# Side-chain edits in a minibinder against an HTH crp-type domain-containing protein

The target was an HTH crp-type domain-containing protein from Bacillota.

Target sequence: MNEWIGQVLPFWKDLTETEKQMLLTHTALEEYEKGVLLHIDGGDCAGVQIVKEGQVRVYITSPSGGEITLYRLVEGDVSILSASCMIKGMDISLDMMMESDTVLYTIPKEIYKKLNDTNTAVKDYTMEMVSERFSDVMWLFNQYVFSNAASRLAGAILEHMALAGEEKFSITHDVLARDMGTAREVVTRLLKQFQTEGYVRLSRGYIEVLDAKALKKI

Starting binder sequence: MSEETKKELAYFLELMRQLSDAKNIDPGDDDDAKEKKEERELELYGKLIKSQHKEIEMMYAEQ

The two are predicted to dock like this:
Amino acid sequence: MNEWIGQVLPFWKDLTETEKQMLLTHTALEEYEKGVLLHIDGGDCAGVQIVKEGQVRVYITSPSGGEITLYRLVEGDVSILSASCMIKGMDISLDMMMESDTVLYTIPKEIYKKLNDTNTAVKDYTMEMVSERFSDVMWLFNQYVFSNAASRLAGAILEHMALAGEEKFSITHDVLARDMGTAREVVTRLLKQFQTEGYVRLSRGYIEVLDAKALKKI
Amino acid sequence: MSEETKKELAYFLELMRQLSDAKNIDPGDDDDAKEKKEERELELYGKLIKSQHKEIEMMYAEQ
């Protein structure tokens, strides 16, 4: 725990021994089974969460009940939005789905706030994480406004290939539809088109990327 | 595009202008001024992210 957290948090080397002990003493470890849903309340959040193990899908739900994936978190990723209540003007509620068995560390909001208020390296890290999240969400916004469904599917396939670390990976059409913000039937039709063009090969529950360069150009 | 979406986009663009202004402030070597600049930038990023989420929801509903 201690050694691993120090490798994940870039500001660790700039903490005093007292600050390190405060963080280690109060950081909670929580384990969740695949399929568990955590709701993050923008008005009263738990704190900053770190993924020790697993894959977490962060999303919002539209008024019509459609899910819109914002991003995924994997080992070593830090969720600053799970501490959104601590940032003035950013009281955002969101949902976190455990896509695998997951282990989270949670730095309580009071502890993180104390570090952030008194340590410049922690303040710099907070700004970096929030600005990076803004850029990620801006990228998603541009995709919705300016990209067609084929471009969004190609992007979703490439993202899942990167997450899996392999050109052939397990994924459902429903997951892709939620990532793209569209109907499952649209995804199914587009995937068949991509297979016909030679970009991917489809098998039961799997997608294999055959031509990543072509997908990047769509 | 709905009038509500247009109003939210206008608000978003104003926040972007304010963020640009905040980033252009030179605090020099004054630690208090540096801290105030950072606090303002963080607040603007928070408001921008909230506005982005709202816009994504609105555009999803309108498609």

Every structure and outcome described here came from a model's prediction, and none from an experiment.

(1) The first candidate changed binder glutamine 52 to arginine and glutamate 55 to isoleucine. It was a predicted loser for binding against the reference, the best design so far and initially the starting sequence. On the binder's second helix, Gln52 had hydrogen-bonded to the backbone of target Phe134 and touched Val137, while binder Glu55 lay against target Phe141. The candidate could not be placed reliably on the target, so neither edit could be singled out.

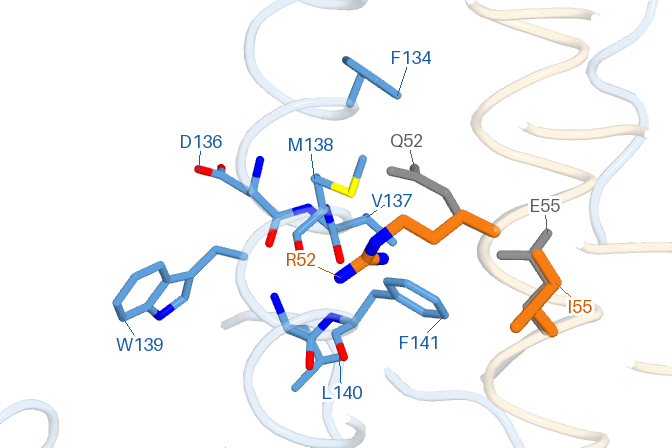
Glutamine 52 to arginine and glutamate 55 to isoleucine, overlaid on the reference pose, with old side chains gray, new ones orange and target residues, including Phe134, Val137 and Phe141, blue. The close-ups each come from a single predicted structure, whose polar contacts are dashed; the text goes by what most predictions agree on, which may be fewer bonds.

(2) With isoleucine 49 changed to aspartate and glutamine 52 to methionine, the binder's predicted affinity decreased. Binder Ile49 had nestled among target Met90, Ile92, Arg133 and Phe134. No dependable complex emerged, but a carboxylate would plausibly suit this largely nonpolar patch poorly, and methionine lacked the hydrogen-bonding amide of Gln52.

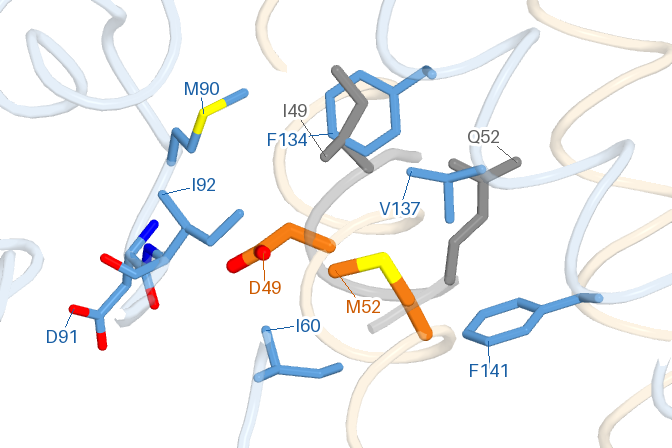
Isoleucine 49 to aspartate and glutamine 52 to methionine, with target Met90, Ile92, Phe134 and Val137.

(3) This candidate changed binder leucine 9 to methionine, glutamate 43 to lysine and histidine 53 to asparagine. Its modelled binding trailed that of the reference. The original residues had touched target Phe141, Lys88 and Ile92, respectively. Their replacements could not be located with confidence, leaving repulsion between binder Lys43 and target Lys88 as only one possible cause.

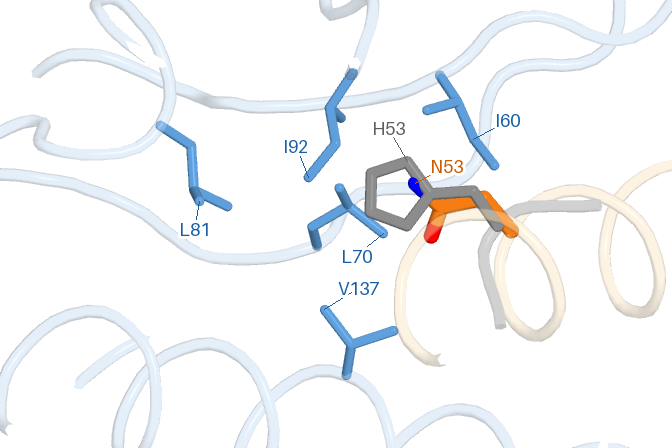
Histidine 53 to asparagine, with target Ile60, Leu70 and Ile92.

(4) When binder glutamate 38 was changed to phenylalanine, glutamate 55 to leucine and tyrosine 60 to glutamate, the reference remained the better predicted binder. Glu38 had sat near the like charge of target Asp124, Glu55 against target Phe141, and Tyr60 across target Ser62, Gly66, Ile68 and Gly181. The new arrangement was uncertain, although trading that broadly packed ring for a charge may have been costly.

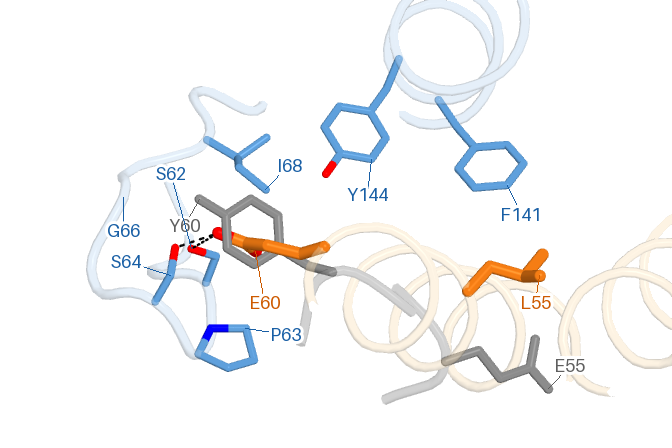
Tyrosine 60 to glutamate and glutamate 55 to leucine, with target Ser62, Gly66, Ile68 and Phe141.

(5) Changing binder leucine 42 to methionine and leucine 48 to phenylalanine was a losing combination for predicted binding. Leu42 had fitted among target Ile87, Thr126, Met127 and Val130, and Leu48 had leaned on target Phe134. Both replacements were hydrophobic, which suggested that shape also mattered, but no trustworthy structure was available to show how.

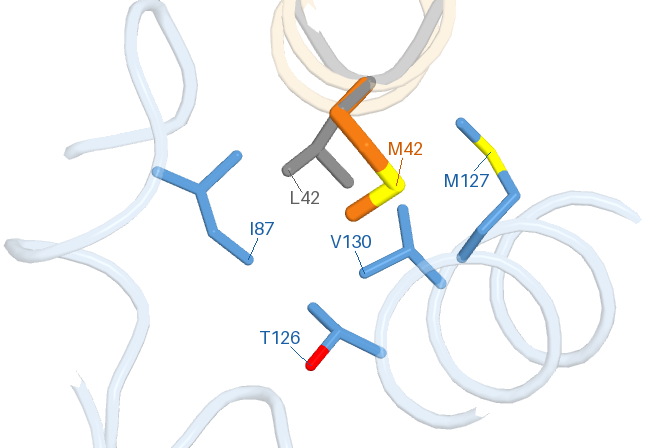
Leucine 42 to methionine, overlaid on the reference pose, with target Ile87, Thr126, Met127 and Val130.

(6) After the single edit of binder glutamate 38 to tryptophan, predicted affinity increased greatly. Where Glu38 had placed a negative charge near target Asp124, Trp38 rested against target Asn116, Lys123, Thr126 and Met127 and hydrogen-bonded to the backbone of Lys123. The gain probably combined relief of repulsion with burial of a large ring. Any similar benefit from phenylalanine in candidate 4 could have been masked by its companion edits. This candidate became the reference.

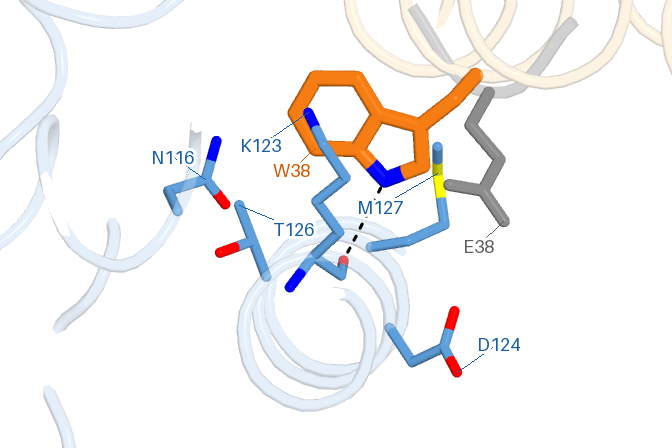
Glutamate 38 to tryptophan, with target Asn116, Lys123, Asp124, Thr126 and Met127.

(7) The next candidate kept Trp38 and changed binder tyrosine 45 to valine and glutamine 63 to asparagine. Its computed binding fell far behind that of the reference. Tyr45 had covered target Met127, Val130, Ser131 and Phe134 and hydrogen-bonded to Ser131, while the binder's terminal Gln63 had bonded to the backbone of target Gly181. The shorter side chains may have failed to reach these partners, though the binding geometry was unresolved.

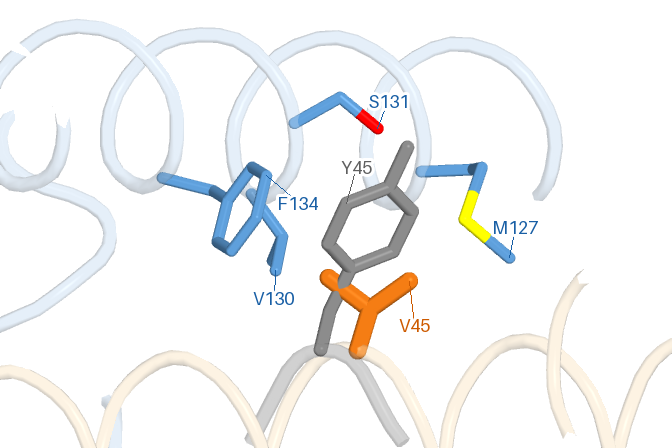
Tyrosine 45 to valine, with target Met127, Val130, Ser131 and Phe134.

(8) Editing binder phenylalanine 12 to aspartate and leucine 42 to valine left the reference much the better predicted binder. From the first helix, Phe12 had engaged target Phe134, Met138 and Phe141, whereas Asp12 made no lasting contact. Val42 still reached target Ile87 and Met127 but lost Thr126 and Val130. Binder Gln52 also lost its hydrogen bond to the target backbone. New contacts elsewhere, including binder Met16 with target Met138, apparently did not compensate for the thinner hydrophobic packing.

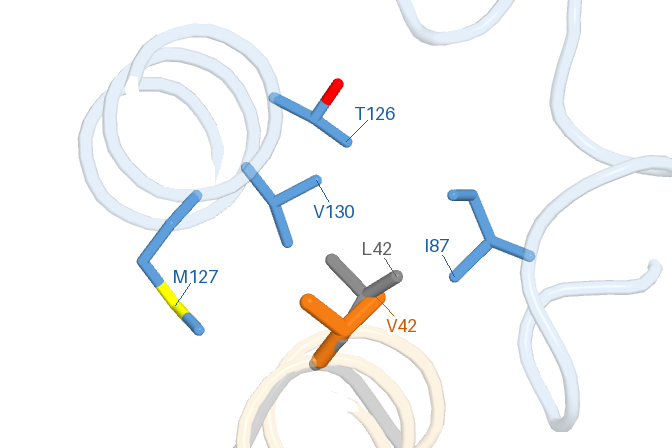
Leucine 42 to valine, with target Ile87, Thr126, Met127 and Val130.

(9) On its own, binder tyrosine 45 to methionine was a heavy loser for modelled binding. Met45 retained contact with target Val130, Ser131 and Phe134, but gave up Met127 and the hydrogen bond to Ser131. Binder Glu41 also lost touch with target Met127. A flexible hydrophobic chain thus seemed a poor substitute for a flat ring with a polar tip.

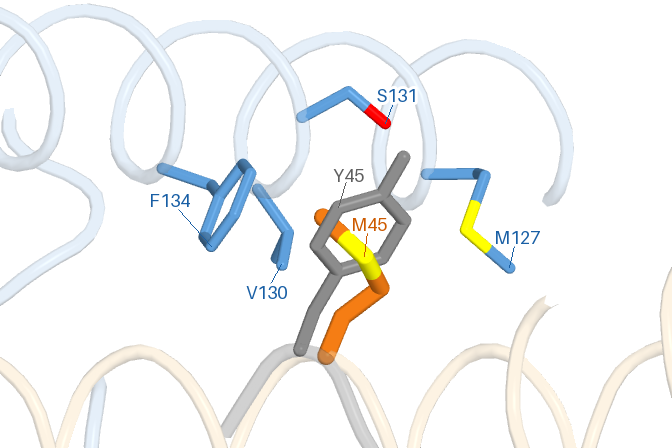
Tyrosine 45 to methionine, with target Met127, Val130, Ser131 and Phe134.

(10) With binder glutamate 35 changed to tyrosine, glutamate 57 to glutamine and glutamine 63 to valine, predicted affinity was roughly maintained. Tyr35 replaced a salt bridge to target Lys123 with packing against that residue. Gln57 stayed on target Ile60 and added a hydrogen bond to the backbone of Thr61, while Val63 lost the bond to target Gly181. Gains and losses may have cancelled, and the edits were not carried forward.

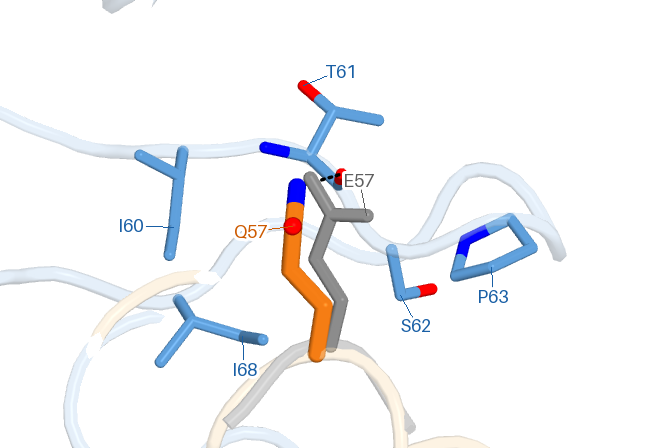
Glutamate 57 to glutamine, with target Ile60, Thr61 and Ser62.

(11) This candidate changed binder leucine 9 to proline, leucine 48 to alanine and glutamate 57 to aspartate. Its expected binding trailed that of the reference by a wide margin. The original residues had met target Phe141, Phe134 and Ile60, respectively, and no reliable placement was found afterwards. Proline, which lacks a backbone amide hydrogen, may have disturbed the first helix, but the two shortened side chains could also have contributed.

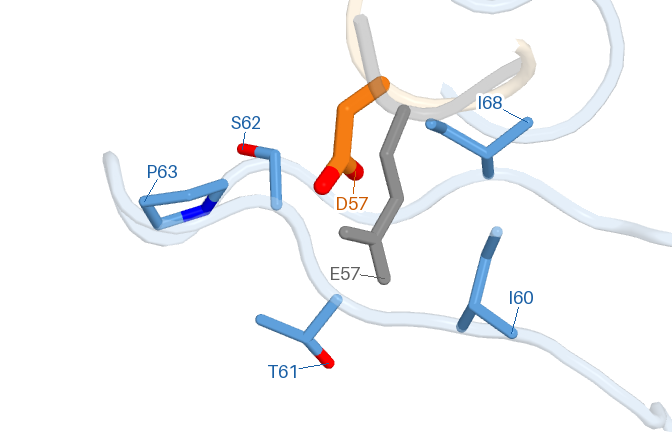
Glutamate 57 to aspartate, overlaid on the reference pose, with target Ile60, Thr61 and Ser62.

(12) When binder tyrosine 45 to valine was tried alone, the reference was predicted to be by far the better binder. As in candidate 7, the complex was poorly defined, so the edit at position 63 had not been needed for that loss. Valine is short, favors helices only weakly and has no hydroxyl, and it probably could neither span target Met127 to Phe134 nor replace the bond to Ser131.

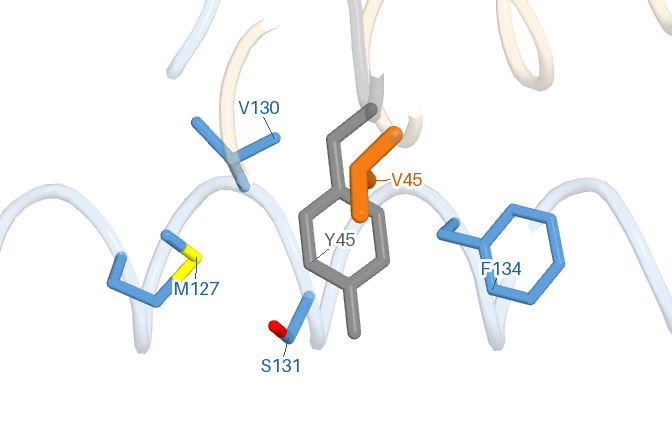
Tyrosine 45 to valine, beside target Met127, Val130, Ser131 and Phe134.

(13) Binder tyrosine 45 to arginine with histidine 53 to leucine made a losing pair for predicted binding. Arg45 kept a hydrogen bond to target Ser131 but none of the ring's packing. Leu53 preserved the histidine's contacts with target Ile60, Leu70 and Ile92 and added Val137. Although the edits were not separated, the result suggested that hydrogen bonding alone was insufficient at position 45.

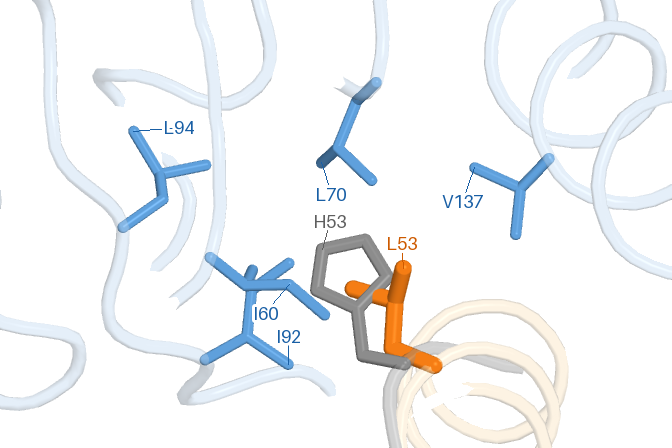
Histidine 53 to leucine, with target Ile60, Leu70, Ile92 and Val137.

(14) On changing binder lysine 47 to aspartate and tyrosine 60 to phenylalanine, computed affinity decreased. Asp47 only grazed target Gly89, on which Lys47 had rested, and binder Glu43 lost contact with target Lys88. Phe60 kept the tyrosine's contacts with target Ser62, Gly66, Ile68 and Gly181. Looser packing on the target loop around Gly89 was a possible cause, but binder Lys50 gained a hydrogen bond there, so the contacts gave no clear explanation.

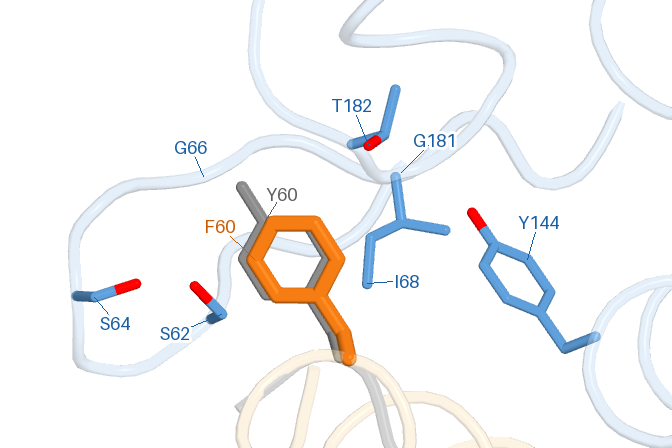
Tyrosine 60 to phenylalanine, with target Ser62, Gly66, Ile68 and Gly181.

(15) Here the binder edits were phenylalanine 12 to tyrosine, glutamate 35 to arginine and leucine 48 to phenylalanine. Predicted binding lagged far behind that of the reference. With no credible complex to inspect, only the old contacts offered clues. Tyr12 would bring a hydroxyl toward nonpolar target Phe134, Met138 and Phe141, Arg35 would put a like charge in place of the salt bridge to target Lys123, and Phe48 might crowd target Phe134.

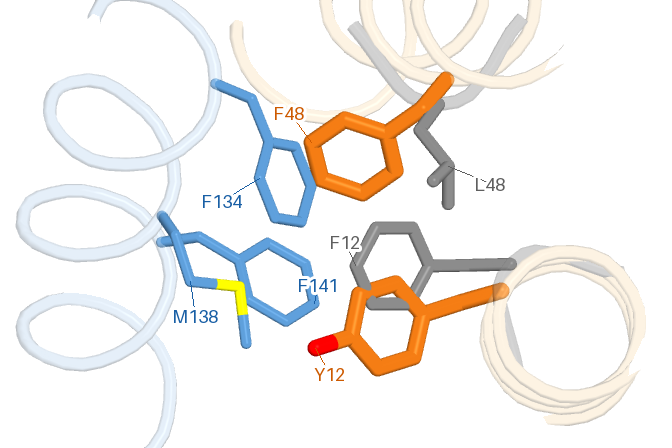
Phenylalanine 12 to tyrosine and leucine 48 to phenylalanine, overlaid on the reference pose, with target Phe134, Met138 and Phe141.

(16) Once binder glutamate 35 was changed to tyrosine and glutamate 57 to alanine, the reference was outperformed in predicted binding. Tyr35 again exchanged the salt bridge for packing against target Lys123. Glu57 had pressed on target Ile60, whereas Ala57 only brushed Ile60, Ser62, Pro63 and Ile68, and binder His53 gained contact with target Val137. The advantage over candidate 10, which also carried Tyr35, could have come from the small alanine or from retaining Gln63. Both edits entered the reference.

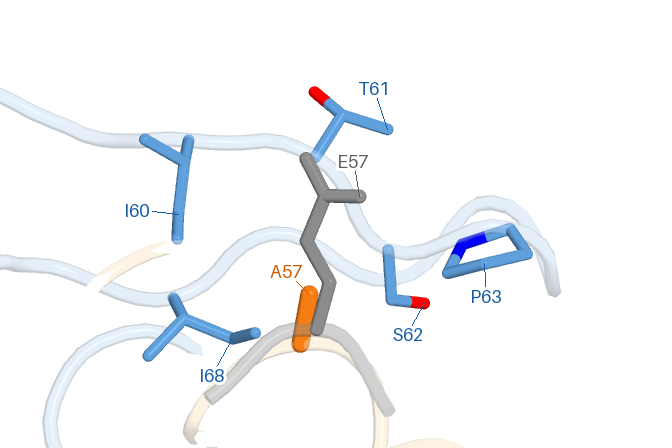
Glutamate 57 to alanine, with target Ile60, Ser62, Pro63 and Ile68.

(17) The combination of binder leucine 13 to tyrosine, glutamate 55 to isoleucine and methionine 59 to leucine was a winner for predicted binding. Leu13 had made no consistent contact, while Tyr13 lightly touched target Phe141, Val145, Phe146 and Val186. Ile55 stayed against target Phe141, Leu59 stayed against target Tyr144 and Val145, and binder Gln52 newly reached target Phe141. A nonpolar neighbor plausibly suited that ring better than glutamate, but no edit was isolated, and hydrophobic residues at 55 had also appeared in the unsuccessful candidates 1 and 4. All three edits were carried forward.

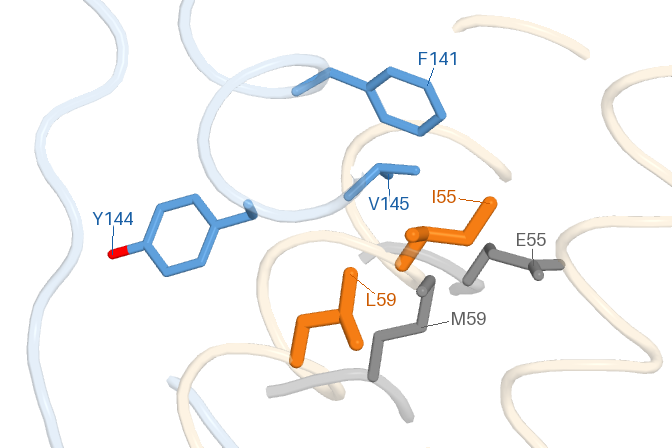
Methionine 59 to leucine and glutamate 55 to isoleucine, with target Phe141, Tyr144 and Val145.

(18) With binder tryptophan 38 changed to tyrosine, modelled affinity stayed about the same. In this reference Trp38 lay against target Lys123, while Tyr38 touched target Lys123 and Met127 and hydrogen-bonded to the Lys123 backbone. Either aromatic side chain appeared adequate here, and the reference kept its tryptophan.

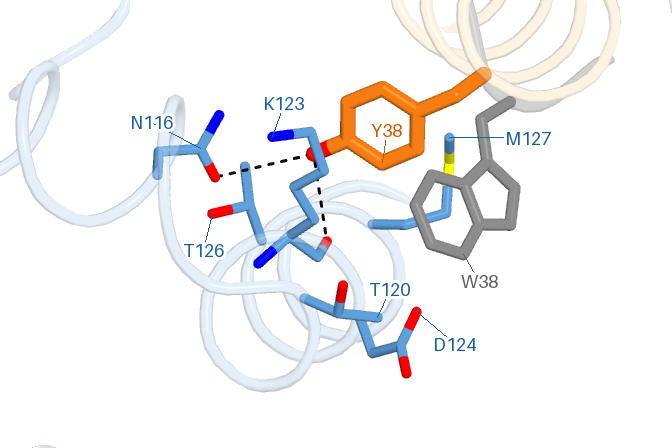
Tryptophan 38 to tyrosine, with target Lys123, Asp124 and Met127.

The best design overall was candidate 17, which was predicted to bind far better than the start, through a confidently modelled interface. It differed from the starting binder by Tyr13, Tyr35, Trp38, Ile55, Ala57 and Leu59.

Final binder sequence: MSEETKKELAYFYELMRQLSDAKNIDPGDDDDAKYKKWERELELYGKLIKSQHKIIAMLYAEQ

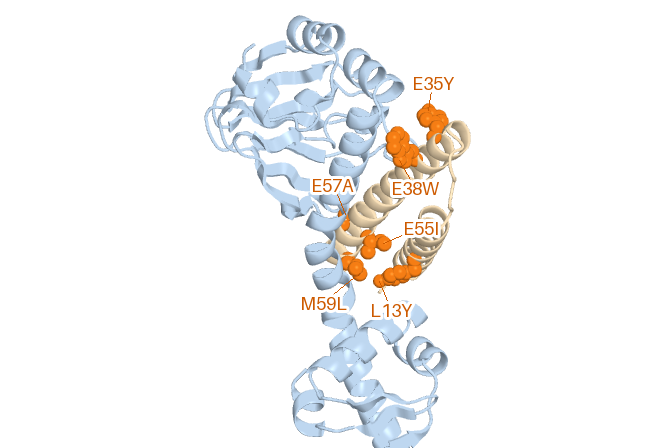
The whole final complex, with the target pale blue, the binder pale orange and side chains that differ from the start as orange spheres.

Taken together, the predictions favored a largely hydrophobic binder face along the target's helical stretch from Lys123 to Val145. The clearest evidence supported tryptophan or tyrosine at binder position 38, in place of an acid near target Asp124, and tyrosine at 45, where valine and methionine each did far worse. Combined edits suggested more tentatively that the binder's nonpolar Leu9, Phe12, Leu42, Leu48 and Ile49 were worth keeping, along with Gln52 for its hydrogen bond and Tyr60 for its ring against target Ser62, Gly66 and Ile68. Binder Tyr35 with Ala57, and Tyr13 with Ile55 and Leu59, were favored as groups. The predictions disfavored candidates that introduced charge at the binder's hydrophobic anchors, shortened those side chains or put proline in the first helix, and even conservative swaps there accompanied weaker modelled binding.